# Fitting a nanobody to UPF0235 protein HRbin37_00470

The site on this bacterial protein, HRbin37_00470, poses a mixed chemical problem: its strands display aromatic and aliphatic side chains right beside lysines. A binder has to cover the nonpolar surface while leaving those charges with water or a partner. All structures and binding effects here come from evaluating computer models, with nothing measured.

Target: MPDPAEYFITKVIVQPKSTRDEIAGYENETLRVRVTSPPQQGKANERLREVIAREFKIPKSQVKILKGEKTRIKKILIQGITEDLFKSYIAKIAK

Starting nanobody: DVQLVESGGGLVQPGGSLRLSCAASESILYLLTMAWYRQGPGEQRELVAVIDTDGDTAYADSVKGRFTISRDNAKNMVYLLMSNLRPEDTAVYYCNRQNKNPWGQGTQVTVSS

Backbone model:
């Protein structure tokens, strides 16, 4: 059972206006995420949070943006996930 | 191990404000992502607010807009400014570096009408 006091912080590069919502990779401690939403007015941010929540099987409320609300390069906090659990999820997705 | 001492709690009426302080035994807080947690009666400890080494922050949805985490690296302190307090904010509050032992004793915040 995930411990709600655990969290992991990572950089993200968001690609808006993509054909699919997906985690596209993880390199140089940076998560690459494609979203179908346009970049404006927080729509890409909300879709980013939805994609992360879906892939890591956590509530959307547990994905928070620390920095970069208005940029494609962001810092996010994923609550309920340790670094080790994050990396194991990424390894499954990247296959 | 870094010892952490929380202070600033107390009894306050709904709508009131408190500022919690977190002091460390060593001047190493500037190297750490720090967070405030809280534990209400019979509940699990939950994450309230996080501040990383760059000063970027995140908050639990239940406190966003009312609480502000900050750090003063020169004084080796982390703070939680709590405004517009509600009875559901009643808890023991702890600071910690990413949910690691040892924990301090915490500071009790009681919001009572």
């Amino acid at each position: 059972m995930p411990d709600p006091a655990e969290y992991f912080i990572t950089k993200v590069i968001v690609q808006p206006k993509s054909t699919r919502d997906e985690i596209a990779g993880y390199e140089n401690e940076t998560l690459r995420v494609r979203v179908t939403s346009p970049p404006q007015q927080g729509k890409a941010n909300e879709r980013l949070r939805e994609v992360i929540a879906r892939e890591f099987k956590i509530p959307k409320s547990q994905v928070k943006i620390l920095k970069g609300e208005k940029t494609r390069i962001k810092k996010i906090l994923i609550q309920g996930i340790t670094e080790d659990l994050f990396k194991s999820y990424i390894a499954k997705i990247a296959k | 191990d870094v010892q952490l001492v929380e202070s600033g709690g107390g009894l306050v009426q709904p709508g009131g404000s408190l500022r919690l302080s977190c002091a460390a035994s060593e001047s190493i807080l500037y190297l750490l992502t720090m967070a405030w947690y809280r534990q209400g009666p019979g509940e699990q400890r939950e994450l309230v607010a996080v501040i990383d080494t760059d000063g970027d922050t995140a908050y639990a949805d239940s406190v966003k807009g009312r609480f502000t985490i900050s750090r003063d690296n020169a004084k080796n302190m982390v703070y939680l400014l709590m405004s517009n307090l509600r009875p559901e904010d009643t808890a023991v509050y702890y600071c910690n570096r990413q949910n690691k032992n040892p924990w301090g004793q915490g500071t009790q915040v009681t919001v009572s009408s």

Numbering is sequential along each chain, with no antibody scheme. Every change is made in the nanobody and compared with the current lead, initially the starting design.

## Y59V

Y59, in CDR2, makes a backbone hydrogen bond to target K64. With valine, predicted affinity is essentially unchanged, and the lead stays. V59 only grazes K64, and binder A58 loses target L66, so the ring seems dispensable.

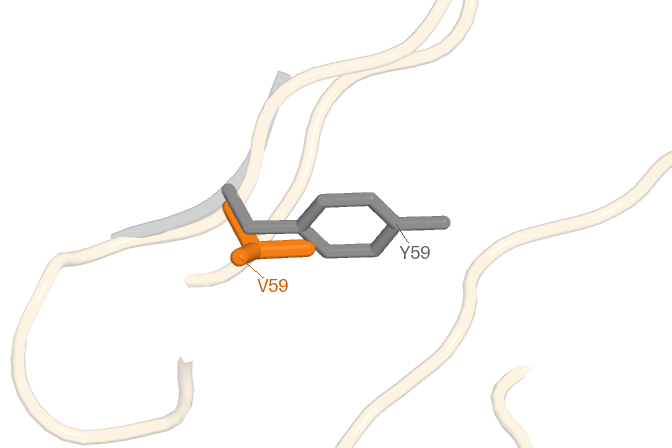
Y59V, with no target residue near enough to draw; close-ups show old side chains in gray, new ones in orange and target residues in blue. In every panel, a dashed line is a polar contact in that particular model; the description keeps to bonds found in a majority of the models.

## D56E

D56, in CDR2, lies against target L66 and K67 and forms a salt bridge with K75. Glutamate is predicted to bind worse. It retains only K67, and new framework contacts with target P4 do not compensate. The extra methylene probably misplaces the carboxylate.

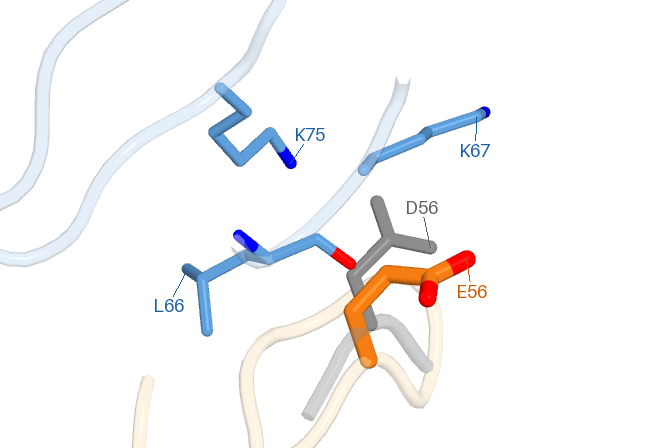
D56E beside target L66, K67 and K75.

## T33L

T33, in CDR1, rests on target Y7. With leucine, the modelled interface deteriorates sharply. No reliable binding arrangement emerges, perhaps because the larger side chain crowds the ring.

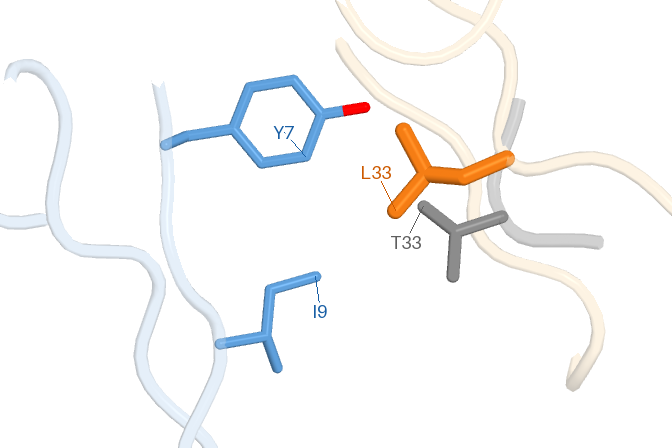
T33L with target Y7 and I9.

## D54W

This step replaces D54, another CDR2 partner of target K75. Tryptophan is predicted to be very harmful, and the complex becomes uncertain. Trading a salt bridge for a bulky indole likely suits this basic patch poorly.

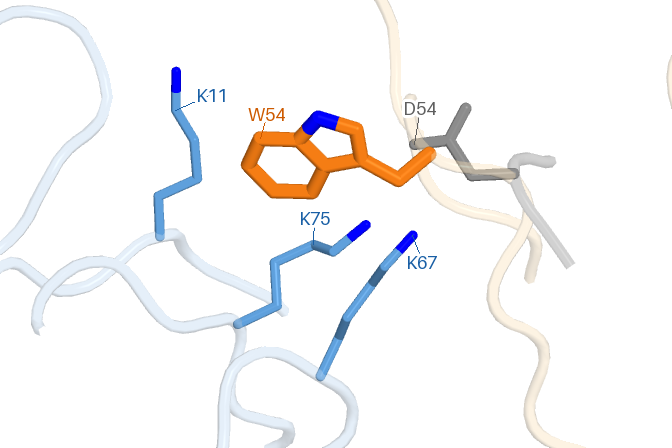
D54W near target K11, K67 and K75.

## V50T

V50, in CDR2, sits against target Y7 and L77. The threonine variant is far less likely to bind, by the model, and has no dependable placement. The shape is nearly identical, so the likely cost is burying a hydroxyl against nonpolar surface.

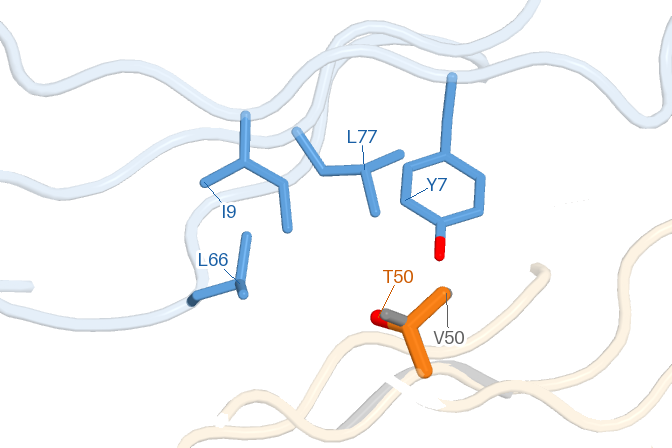
V50T, overlaid on the earlier pose, with target Y7, I9, L66 and L77.

## D56L

Leucine now replaces the aspartate that touches target L66, K67 and K75. Predicted affinity decreases steeply, leaving the docking unresolved. Leucine might seem a match for L66, but it probably brings too much nonpolar bulk between the lysines.

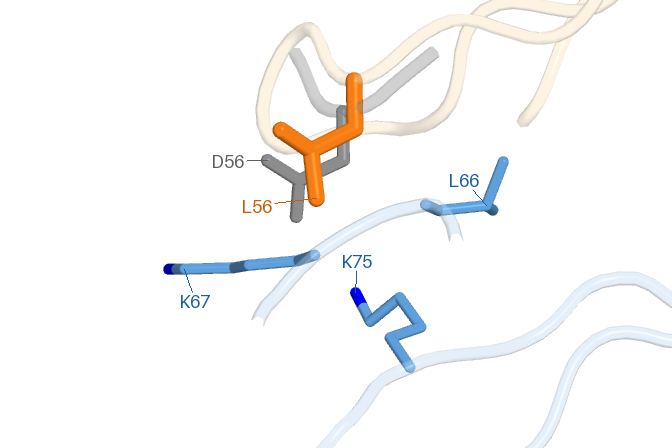
D56L with target L66, K67 and K75.

## D52F

D52, in CDR2, also pairs with target K75. Phenylalanine is predicted to bind worse, and its complex cannot be placed with confidence. The ring removes a countercharge and may be hard to accommodate.

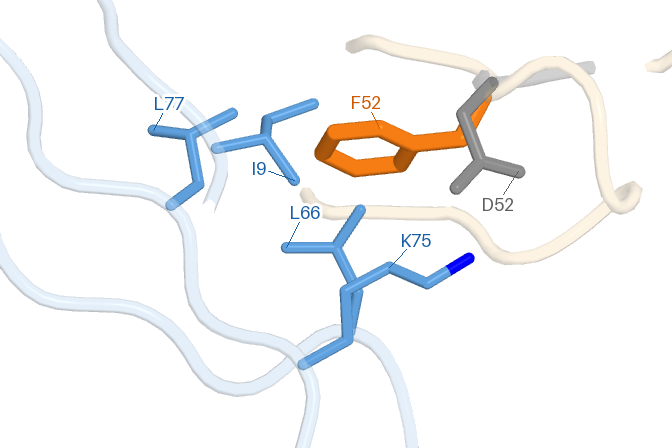
D52F, overlaid on the earlier pose, with target I9, L66, K75 and L77.

## D52E

Glutamate keeps the charge that D52 offers target K75. The modelled interface deteriorates badly, with no trustworthy pose. Charge alone is apparently insufficient, and the short reach of aspartate seems to matter too.

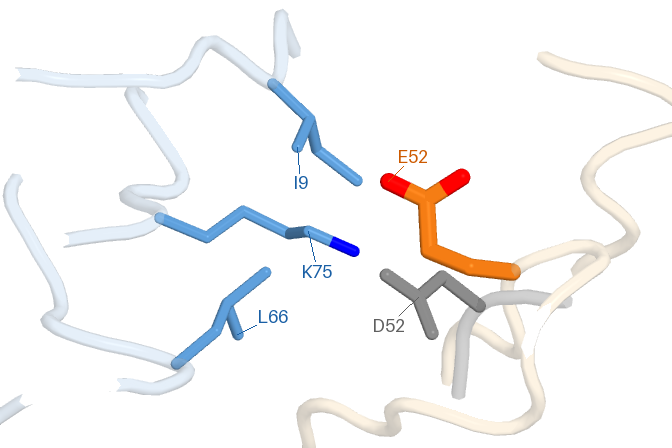
D52E near target I9, L66 and K75.

## V50Y

Tyrosine replaces the valine lying on target Y7 and L77. This change is predicted to be highly harmful, and no convincing complex forms. There is probably no room for a ring.

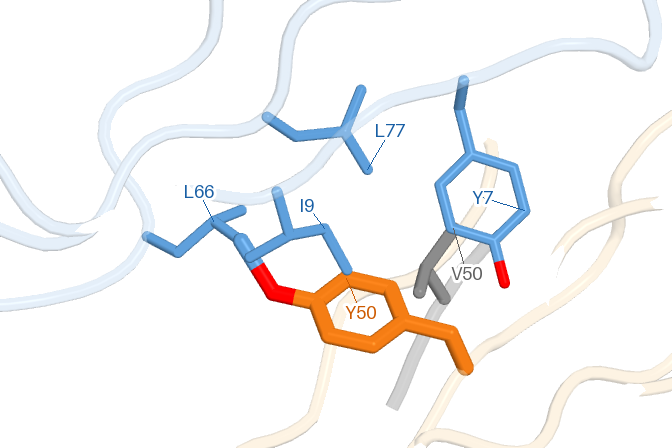
V50Y among target Y7, I9, L66 and L77.

## A58E

A58, in CDR2, touches target K64 and L66. With glutamate, the nanobody is predicted to bind much worse, and its position is unsettled. Despite the nearby lysine, the carboxylate may be forced against nonpolar surface.

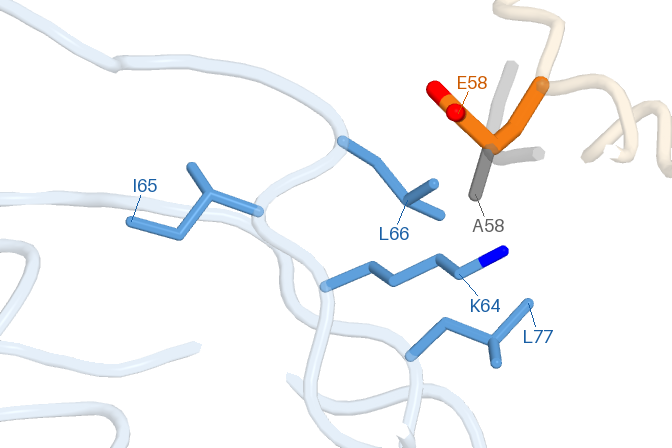
A58E with target K64, I65, L66 and L77.

## V50S, D54K and Y59E

These changes alter the contact with target Y7 and L77, a salt bridge to K75 and the residue bonded to K64, respectively. Predicted affinity decreases drastically, and no firm pose remains. Lost nonpolar contact and repulsion from K75 are both plausible, but the effects cannot be separated.

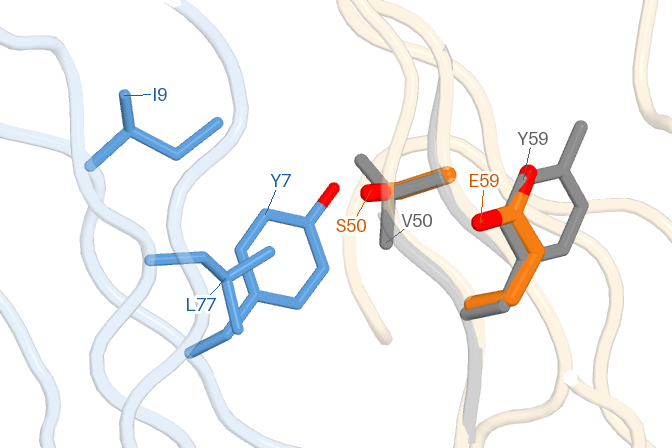
V50S and Y59E, overlaid on the earlier pose, with target Y7, I9 and L77.

## V50W

Tryptophan takes the valine's place against target Y7 and L77. By the model, binding is much less likely, and the geometry is again undefined. Taken with the other variants, this suggests that position 50 needs to be both compact and nonpolar.

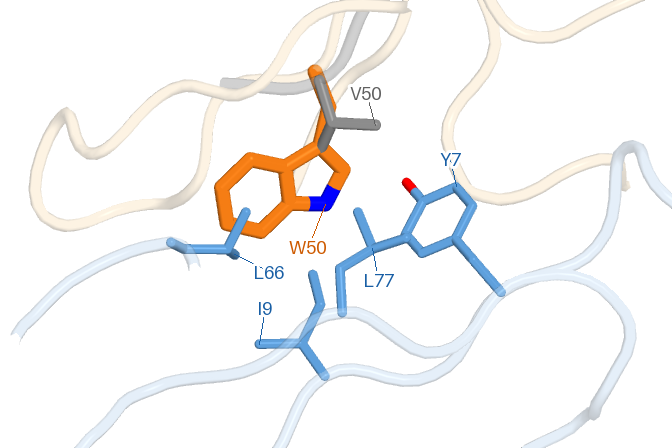
V50W among target Y7, I9, L66 and L77.

## D56S, Y59D and N101P

D56 contacts target L66, K67 and K75, Y59 bonds to K64, and N101, in CDR3, has no lasting target contact. The combination is predicted to bind better and becomes the current lead.

S56 keeps only L66, D59 preserves the backbone hydrogen bond, and P101 makes no persistent contact. Framework Q44 and E46 now touch target P4, and binder L47 gains a backbone hydrogen bond to it, while A58 loses target L66 and N99 loses target A5. The nanobody may have settled differently, though D56E produced similar shifts without benefit. No single change can take the credit.

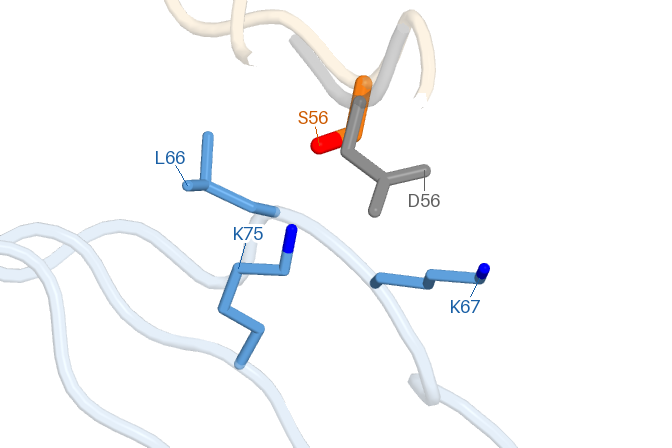
D56S with target L66, K67 and K75.

## D52I, A58V and D59S

In the current lead, D52 pairs with target K75, A58 touches K64, and D59 bonds to K64 through the backbone. Replacing them together is predicted to be severely harmful. I52 reaches target L66 and V58 adds L66 and L77, but S59 hardly meets K64, and both D52's and D54's bridges to K75 disappear. The added nonpolar contact probably cannot repay the polar losses.

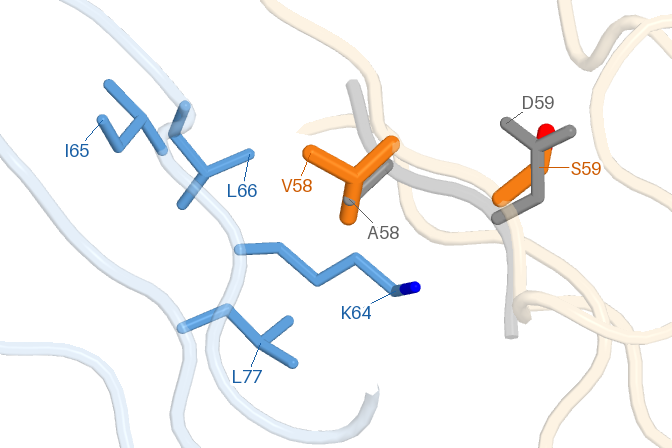
A58V and D59S with target K64, I65, L66 and L77.

## S56K

S56 lies against target L66. With lysine, predicted affinity decreases. K56 reaches target K67 as well, but likely pays for bringing positive charge to a basic patch.

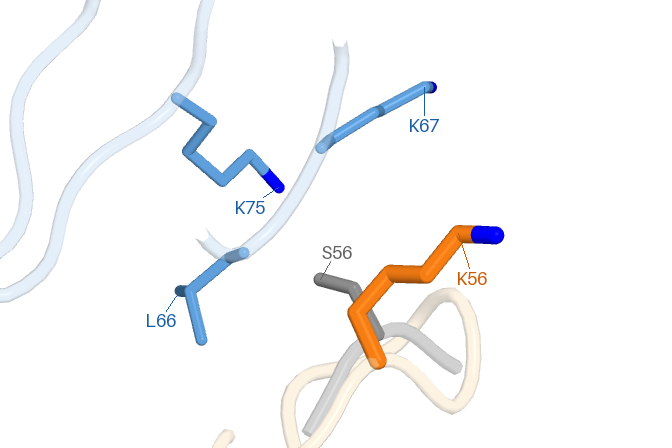
S56K beside target L66, K67 and K75.

## T57G

T57, in CDR2, only brushes target L66. With glycine the modelled interface improves, and this change is carried forward. G57 remains peripheral, but binder D59 gains a salt bridge to target K64. A more permissive backbone may let the neighbouring aspartate reach its partner.

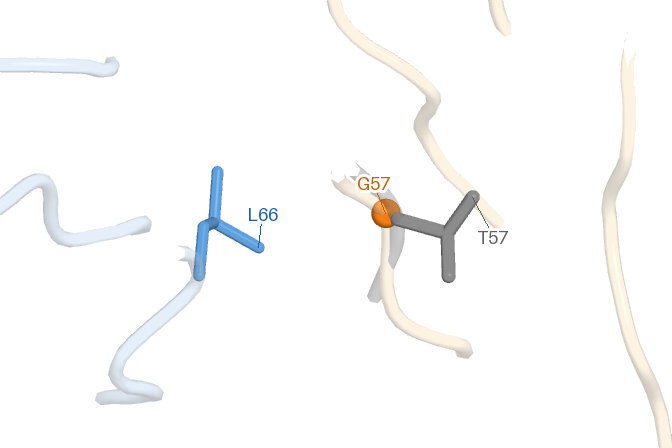
T57G near target L66.

## S56E

Glutamate replaces the serine touching target L66. The variant is less likely to bind, by the model. E56 adds contact with target K67 but forms no salt bridge. Since long side chains of either charge fare poorly here, length may be the shared problem.

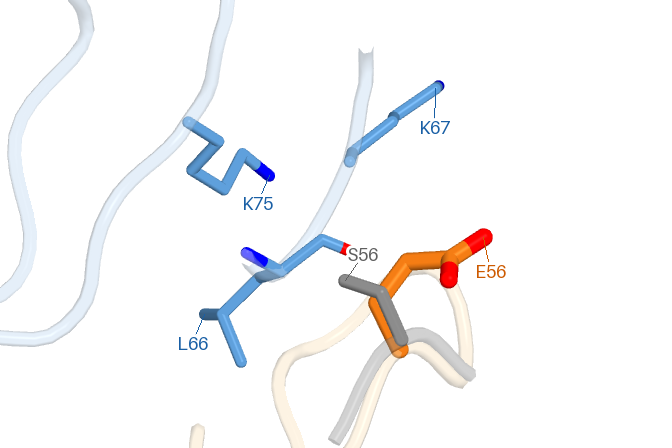
S56E beside target L66, K67 and K75.

## A35P

A35, in CDR1, makes only glancing contact with target Y7. Proline is predicted to be helpful and joins the current lead. P35 settles against Y7, and binder N99 regains target A5, although Q98 no longer lies on Y7. The compact ring probably fills space beside the tyrosine.

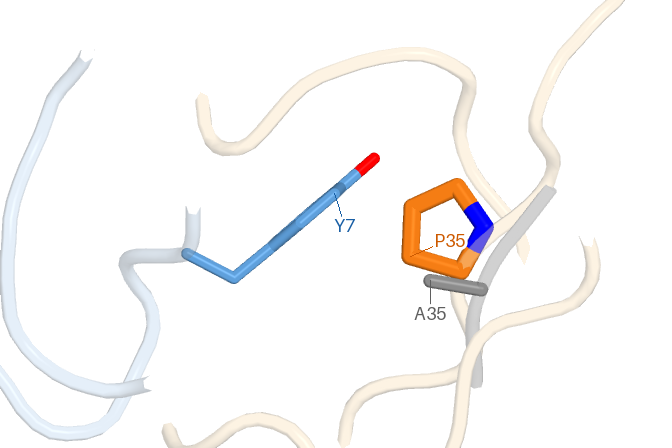
A35P with target Y7.

## The resulting design

The best design carries A35P, D56S, T57G, Y59D and N101P. It is predicted to bind far better than the start, with a confidently modelled interface.

Final sequence: DVQLVESGGGLVQPGGSLRLSCAASESILYLLTMPWYRQGPGEQRELVAVIDTDGSGADADSVKGRFTISRDNAKNMVYLLMSNLRPEDTAVYYCNRQNKPPWGQGTQVTVSS

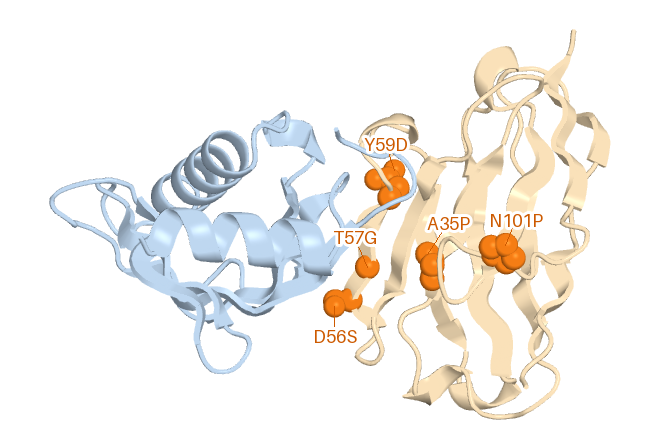
The whole final complex, with the target pale blue, the binder pale orange and side chains differing from the start as orange spheres.

## What this target wants

The predictions favor close, compact cover over target Y7, supplied by binder T33, P35, L47 and V50, with V50 also reaching target I9 and L77. At position 50 they disfavor both hydroxyls and aromatic rings, and at 33 the larger leucine.

Around that centre, they favor aspartates facing the lysines: binder D52 and D54 at target K75, D54 also at K67, and D59 at K64. A short polar residue at 56, glycine at 57 and alanine at 58 suit the intervening stretch. At the margins, binder Y37, Q44, E46, L47 and N99 hold the target's P4 to E6 loop, while binder D61 meets target S61, Q62 and Q79, though none of these binder positions is varied.

The models argue against lengthening the acids at 52 and 56, putting glutamate at 58, or bringing positive charge or nonpolar bulk to the lysine patch. Extra contacts alone do not make a better predicted binder when size or charge is mismatched.